The starting design is a nanobody against the head-tail adaptor protein of Aurantimonas coralicida. All structures and binding outcomes here are computed, not measured.

Target: MTIDFAGLLDAPAYEIFGVEAVLTPVGRLPLTLDVLNHIVEVEEAGDSGVVVPTVRPAVDLQLADLAPAGFGREDLVKAEVTFGGVRYRVLATAPTSNARELRLILIEDA

Starting design: QVQLVESGGGLVQPGRSLRLSCAASGYTGIFARMAWYRQAPGKQRELVASIYSGGSTNYADSVKGRFTISRDNGKNTVYLQMNSLKPEDTAVYYCNVRRGAYWGQGTQVTVSS

Co-folded model of the target and the binder:
Amino acid sequence: MTIDFAGLLDAPAYEIFGVEAVLTPVGRLPLTLDVLNHIVEVEEAGDSGVVVPTVRPAVDLQLADLAPAGFGREDLVKAEVTFGGVRYRVLATAPTSNARELRLILIEDA
Amino acid sequence: QVQLVESGGGLVQPGRSLRLSCAASGYTGIFARMAWYRQAPGKQRELVASIYSGGSTNYADSVKGRFTISRDNGKNTVYLQMNSLKPEDTAVYYCNVRRGAYWGQGTQVTVSS
Repeated sequence: MTIDFAGLLDAPAYEIFGVEAVLTPVGRLPLTLDVLNHIVEVEEAGDSGVVVPTVRPAVDLQLADLAPAGFGREDLVKAEVTFGGVRYRVLATAPTSNARELRLILIEDA
Repeated sequence: QVQLVESGGGLVQPGRSLRLSCAASGYTGIFARMAWYRQAPGKQRELVASIYSGGSTNYADSVKGRFTISRDNGKNTVYLQMNSLKPEDTAVYYCNVRRGAYWGQGTQVTVSS
């Protein structure tokens, strides 16, 4: 018997806690999906080249939601993400502790 | 703008089945989550079932084992197979591709005892 962790753990969490976002990779059609909103600390090189911690918005998404849209991880850098009335750009992707998820590190788009 | 066309409702006897269909049109992207809600007279609208594009599903406790949500690959189309219908399933059923959005007319399901 194979336990469906996506059905038991991920989908209920996204149904309960998810916020609706629209993900639009460069030159691709939009995908409307549920994401989990976070604030994360990341290390970034500053103007001097010294790596410093920076606080960034982030969202987690269900990796399986990307496949029917034809999106691979490489499509997501520089993608537009909108939620809560705010536009963001994807700076980077990162893993979470859940291999079935993907984290998008964001910057608010001017 | 997105248009949702719901169909498949009707009047049926308890214990019978119905299959609801809903197609989203006027949108060139993809909705990762599609769902069915229902609202009986005098009651709040409730989630019946949802399905994510990766295939995972959620069901209200009252319909588990009797209802099955499904969707077509590559189409923004969602289905609800409703088996072993009971009078308490009587409601207007709405499909949904956006959380908390205003609802159209829906499709009436009436299970008469």

Residues are numbered sequentially along each chain, not by an antibody scheme. The binder's CDR1 pairs backbone to backbone with the target's Pro30 and Thr32. CDR2 lies against target helices bearing Ala11, Glu15 and Asp65, while CDR3 arginines meet the target's Glu15, Glu20 and Asp34. Every swap is made in the binder.

## Variant 1

Problem: Ile30 packs against target Leu31 and Ala69, Ser50 hydrogen-bonds to target Glu15, and Arg98 pairs with target Glu20. Would I30L, S50R and R98E be a predicted gain or loss for binding?

Solution: A large loss, with no reliable pose. Glu98 may repel the acidic surface, though the swaps cannot be separated.

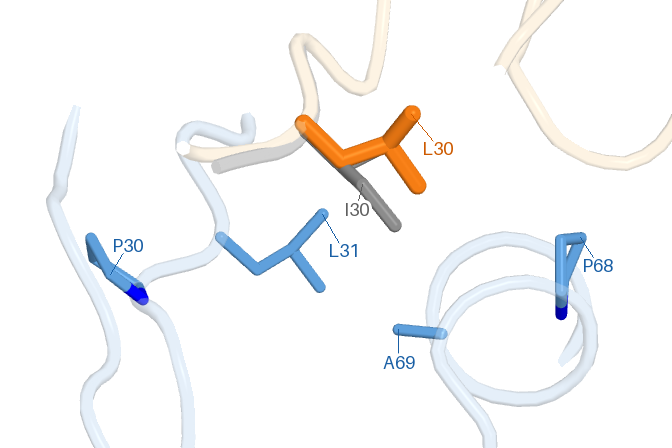
I30L near target Pro30, Leu31, Pro68 and Ala69, with the old side chain gray, the new orange and target residues blue. The close-ups each come from a single predicted structure, whose polar contacts are dashed; the text follows the consensus of the predictions, so the two can differ.

## Variant 2

Problem: Ile30 pairs with the target's backbone, Ser56 grazes the target, and Asn58 rests on its Ala11 and Glu15. Is I30P with S56T and N58T worth pursuing?

Solution: No, predicted binding is far worse, and placement is uncertain. Proline lacks a backbone NH, so it may break the pairing.

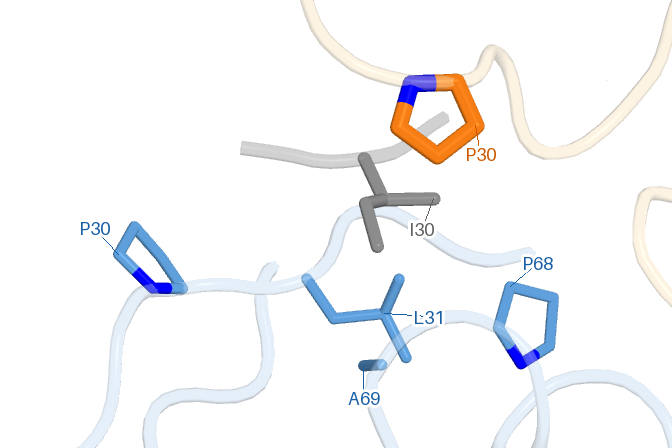
I30P near target Pro30, Leu31, Pro68 and Ala69.

## Variant 3

Problem: Ala32 bonds to target Thr32's backbone, Arg33 salt-bridges target Glu15, and Ser56 hardly makes contact. Do A32P, R33Y and S56K disrupt modelled association?

Solution: Yes, severely, leaving no trustworthy pose. Losing a backbone donor and a salt bridge could both matter.

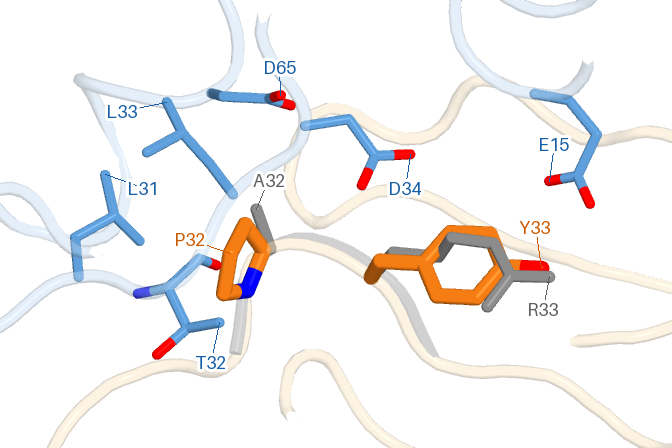
A32P and R33Y, overlaid on the earlier pose, near target Glu15 and Thr32.

## Variant 4

Problem: Ser53 hydrogen-bonds to target Asp65 and touches target Pro68. Would S53D be expected to raise or lower binding?

Solution: Lower it sharply, with no dependable pose. The new carboxylate probably repels Asp65.

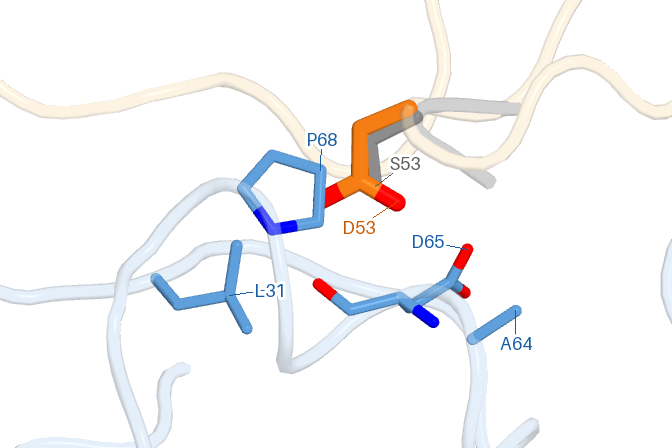
S53D, overlaid on the earlier pose, near target Asp65 and Pro68.

## Variant 5

Problem: Arg33, Ser53 and Arg99 bond to the target's Glu15, Asp65 and Asp34, respectively. Would R33K, S53V and R99K weaken modelled binding?

Solution: Yes, greatly, and the pose is unresolved. Lysine keeps the charge but may not reproduce arginine's spread of hydrogen bonds.

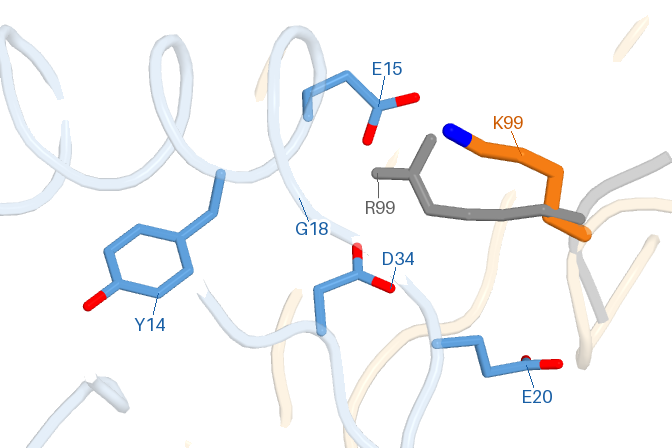
R99K near target Glu15, Glu20 and Asp34.

## Variant 6

Problem: Ile30 sits against target Leu31 and Ala69. Would I30L alone be a predicted gain or loss?

Solution: A gain, and it is carried forward. Leu30 keeps the backbone pairing and also reaches target Pro68, probably because branching farther from the backbone suits this hydrophobic patch. Variant 1's loss therefore likely came from its other swaps.

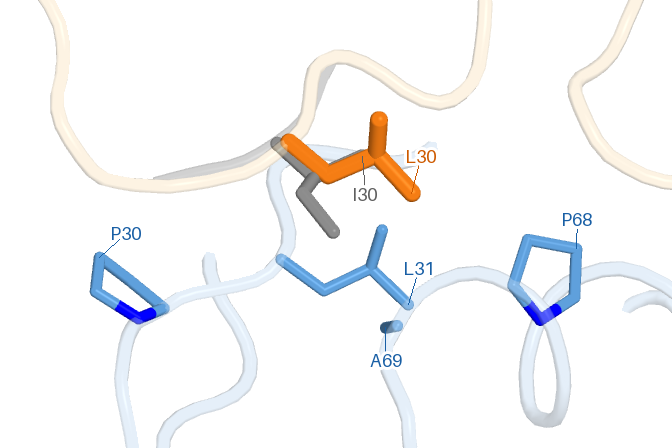
I30L near target Pro30, Leu31, Pro68 and Ala69.

## Variant 7

Problem: Tyr27, Arg33 and Ser53 bond to the target's Thr32, Glu15 and Asp65, respectively. Is Y27S with R33E and S53Q worth pursuing?

Solution: No, predicted binding falls far, without a credible pose. Among other changes, Glu33 would turn attraction to Glu15 into repulsion.

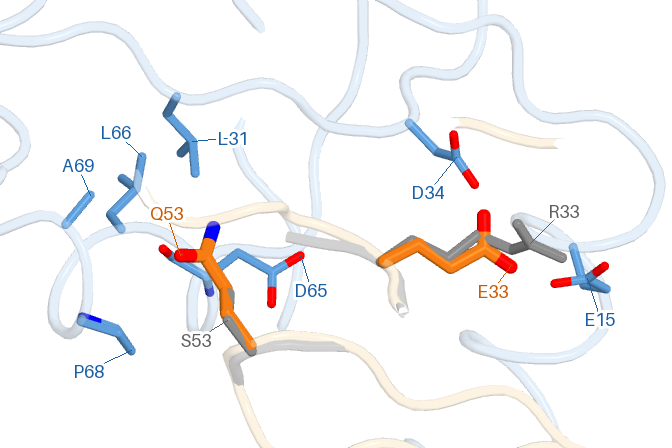
S53Q and R33E, overlaid on the earlier pose, near target Glu15 and Asp65.

## Variant 8

Problem: Ser50 bonds to target Glu15, Ser56 to target Gln62, and Arg99 to target Glu15 and Asp34. Do S50N, S56R and R99K disrupt modelled association?

Solution: Yes, badly, and placement is unreliable. R99K recurs from variant 5, making it a suspect, though it is never isolated.

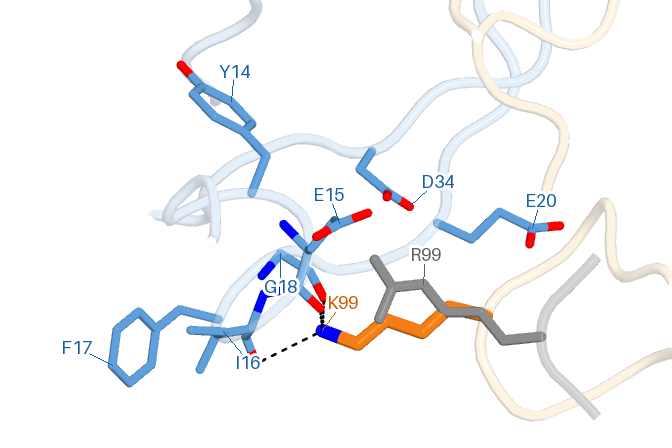
R99K near target Tyr14, Glu15 and Asp34.

## Variant 9

Problem: Thr28 brushes target Leu29, Ser53 bonds to target Asp65, and Val97 has no lasting contact. Would T28A, S53F and V97S be expected to raise or lower binding?

Solution: Raise it, so all are kept. Phe53 trades hydrogen bonds for packing on target Leu31, Asp65 and Pro68, while Leu30 loses touch with Leu31 and Pro68. Ala28 still only brushes Leu29. Ser97 bonds to target Glu20, and Arg98 now reaches the backbone of target Tyr14 and Glu15. Either packing or polar contacts could explain the gain.

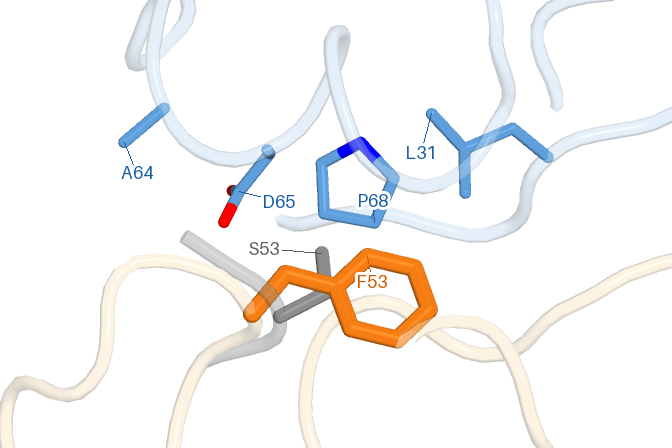
S53F near target Leu31, Asp65 and Pro68.

## Variant 10

Problem: Tyr52 bonds to target Glu15 and Asp34, Phe53 covers target Pro68, and Ser56 skims the surface. Would Y52R, F53G and S56K weaken modelled binding?

Solution: Yes, greatly, with no convincing pose. Added positive charge apparently cannot make up for removing both rings.

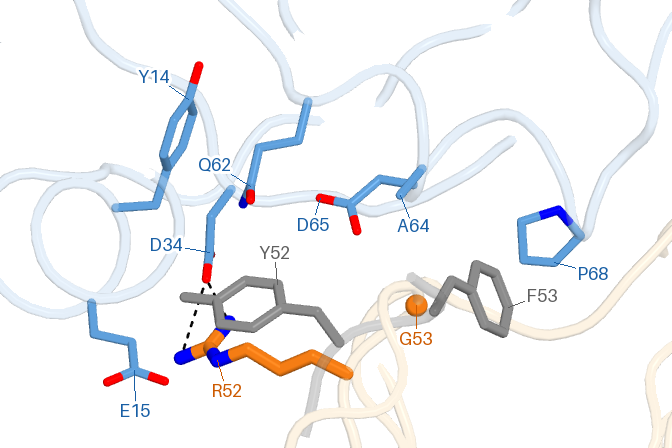
Y52R and F53G near target Glu15, Asp34 and Asp65.

## Variant 11

Problem: Phe53 packs on target Leu31, Asp65 and Pro68, Asn58 touches target Glu15, and Arg98 salt-bridges target Glu15 and Asp34. Would F53S, N58I and R98G be a predicted gain or loss?

Solution: A gain, making this the best design so far. Ser53 and Gly54 bond to Asp65 again, and Leu30 regains Leu31 and Pro68. Ile58 spreads across target Ala11, Pro12 and Glu15. Together these may outweigh the loss of Arg98's bridges and Ser97's bond to target Glu20.

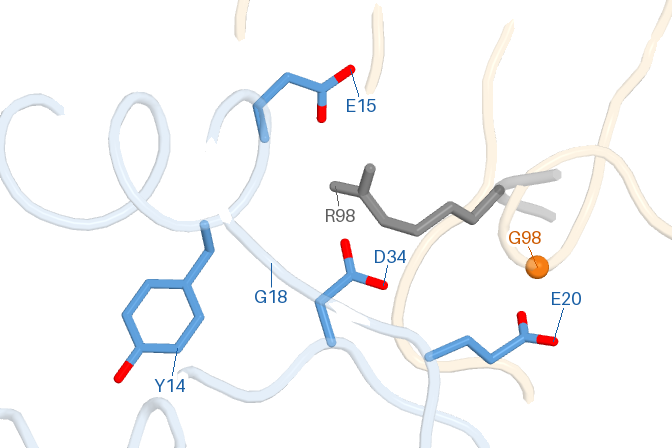
R98G near target Glu15, Glu20 and Asp34.

## Variant 12

Problem: Leu30 contacts target Leu31, Pro68 and Ala69. Is L30I worth pursuing?

Solution: No, it is predicted to bind worse. Ile30 keeps the backbone pairing and Leu31 but loses Pro68 and Ala69, again suggesting that leucine's shape fits better.

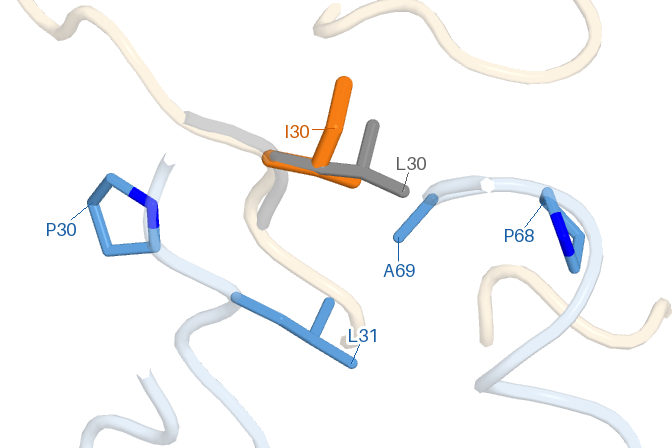
L30I near target Leu31, Pro68 and Ala69.

## Variant 13

Problem: Gly29 lightly touches target Leu29 and Pro30, Ala32 nestles against target Leu33 and Asp65, and Gly54's backbone bonds to that aspartate. Do G29M, A32T and G54V disrupt modelled association?

Solution: Yes, severely, and the pose is doubtful. Larger side chains may crowd these close approaches or strain the loops.

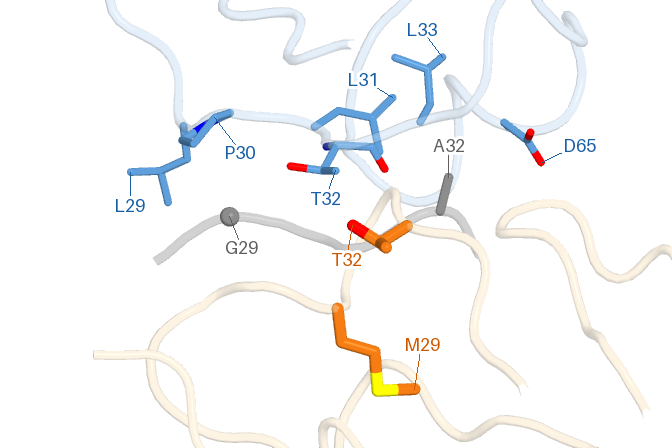
A32T and G29M, overlaid on the earlier pose, near target Leu29, Leu33 and Asp65.

## Variant 14

Problem: Tyr27 lies on target Pro30 and Thr32, Arg33 pairs with target Glu15, and Ile58 covers target Ala11 and Pro12. Would Y27N, R33P and I58V be expected to raise or lower binding?

Solution: Lower it steeply, with no secure placement. Each swap shortens a contacting side chain, so all may contribute.

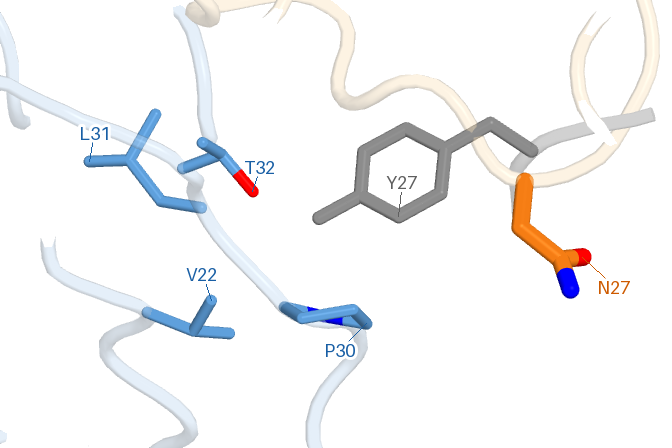
Y27N, overlaid on the earlier pose, near target Pro30 and Thr32.

## Variant 15

Problem: Tyr27 packs on target Pro30 and Thr32 and hydrogen-bonds to the latter. Would Y27I weaken modelled binding?

Solution: Yes, greatly. Ile27 makes no lasting contact, and Arg99 loses its bond to target Gly18's backbone. Tyrosine's reach and hydroxyl seem to supply what hydrophobicity alone cannot.

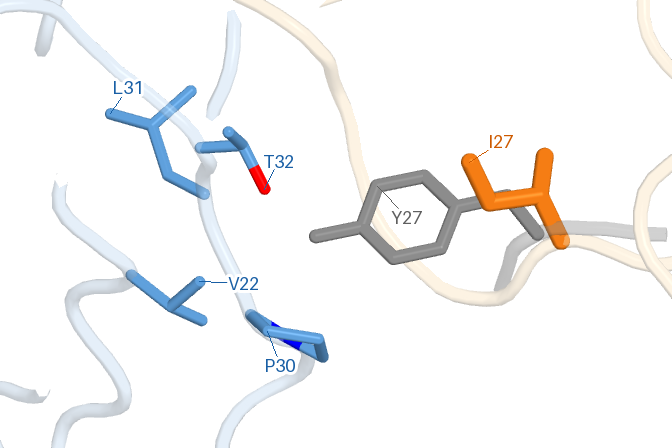
Y27I near target Pro30 and Thr32.

## Variant 16

Problem: Leu30 packs by target Pro68, while Ser50 and Tyr52 hydrogen-bond to target Glu15. Would L30M, S50I and Y52W be a predicted gain or loss?

Solution: A large loss, and the pose is unsettled. Removing both hydroxyls may leave Glu15 short of partners.

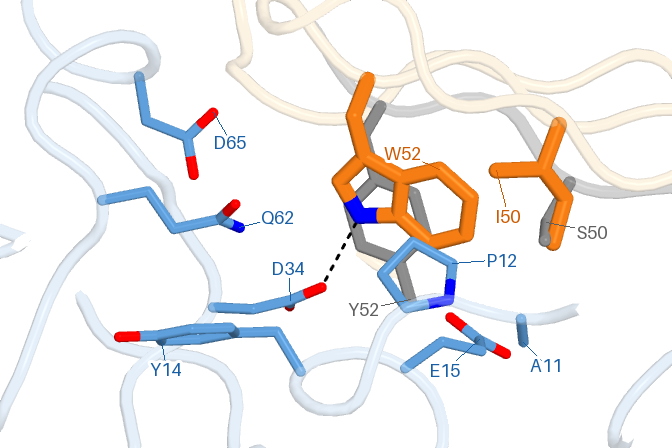
Y52W and S50I near target Ala11, Glu15 and Asp34.

## Variant 17

Problem: Tyr27 bonds to target Thr32, Ser56 grazes target Ala11, and Gly98 brushes target Glu20. Is Y27L with S56I and G98M worth pursuing?

Solution: No, predicted binding is far worse, without a reliable pose. Given variant 15, losing the tyrosine may be explanation enough.

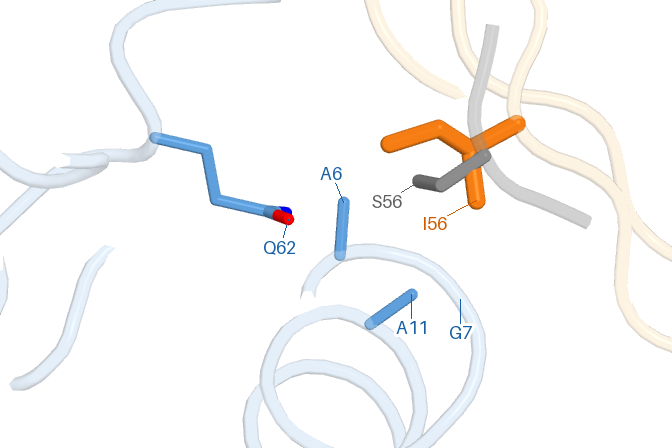
S56I near target Gly7, Ala11 and Gln62.

## Variant 18

Problem: Leu30 packs on target Leu31, Pro68 and Ala69, Ser53 bonds to target Asp65, and Ser56 scarcely makes contact. Do L30Y, S53I and S56Q disrupt modelled association?

Solution: Yes, severely. Tyr30 exchanges Leu31 and Pro68 for target Leu29. Ile53 still packs, but it and Gly54 make no hydrogen bonds to Asp65. Gln56's new bond to target Ala11's backbone apparently cannot compensate.

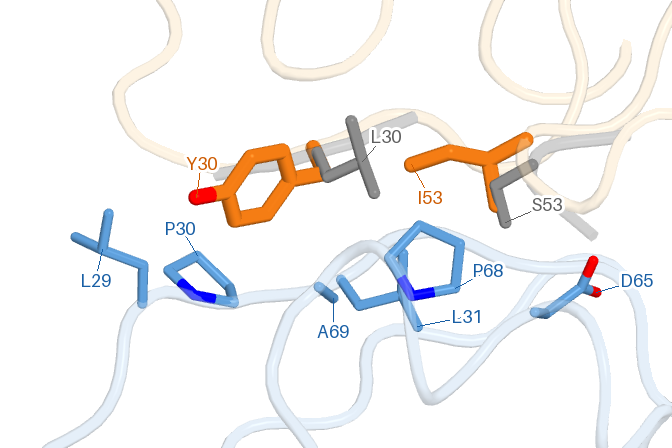
L30Y and S53I near target Leu29, Asp65 and Pro68.

## Variant 19

Problem: Ala32 fits against target Leu33, Arg33 salt-bridges target Glu15, and Ile58 covers target Ala11 and Pro12. Would A32Y, R33W and I58Q be expected to raise or lower binding?

Solution: Lower it sharply, leaving placement uncertain. The bulky rings may not fit, and tryptophan cannot form the salt bridge.

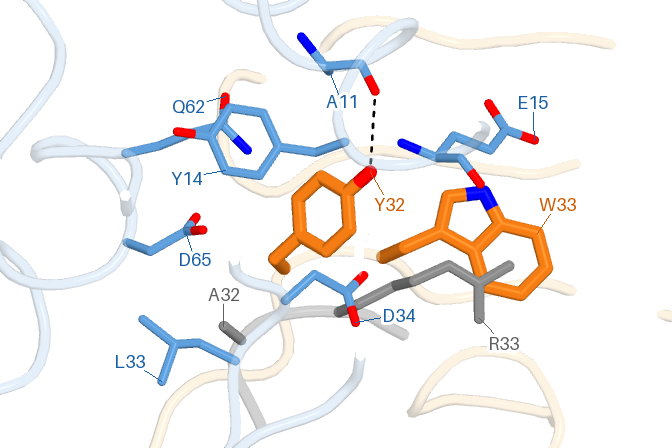
A32Y and R33W near target Glu15, Leu33 and Asp65.

## What the target wants

Variant 11 is the best overall, carrying T28A, I30L, N58I, V97S and R98G. It has a confidently modelled interface and is predicted to bind far better than the start.

Final design: QVQLVESGGGLVQPGRSLRLSCAASGYAGLFARMAWYRQAPGKQRELVASIYSGGSTIYADSVKGRFTISRDNGKNTVYLQMNSLKPEDTAVYYCNSGRGAYWGQGTQVTVSS

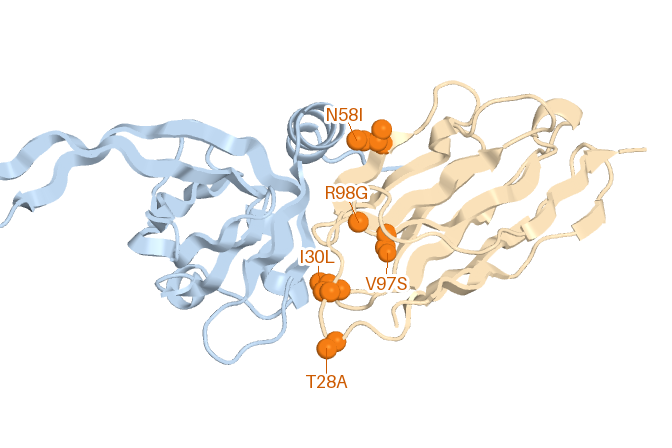
The final complex, with the target pale blue, the binder pale orange and side chains changed from the start as orange spheres.

The predictions favor a CDR1 that pairs with the target's backbone at Pro30 and Thr32. Single swaps support the binder's Tyr27 and Leu30 over isoleucine at either position. A small Ala32 also seems to suit this close fit.

Around the target's Glu15 and Asp34, they favor the binder's Arg33 and Arg99 and the hydroxyls of Ser50 and Tyr52, with hydrophobic Ile58 over target Ala11 and Pro12. That evidence comes from combined swaps and is less certain. Binder Ser53 and Gly54 suit target Asp65, although Phe53 also appears in an improved design, and Arg98 seems dispensable.

The predictions argue against an acidic side chain facing Asp65 and, more tentatively, against proline or added bulk in the paired stretch of CDR1 and the removal of donors around Glu15.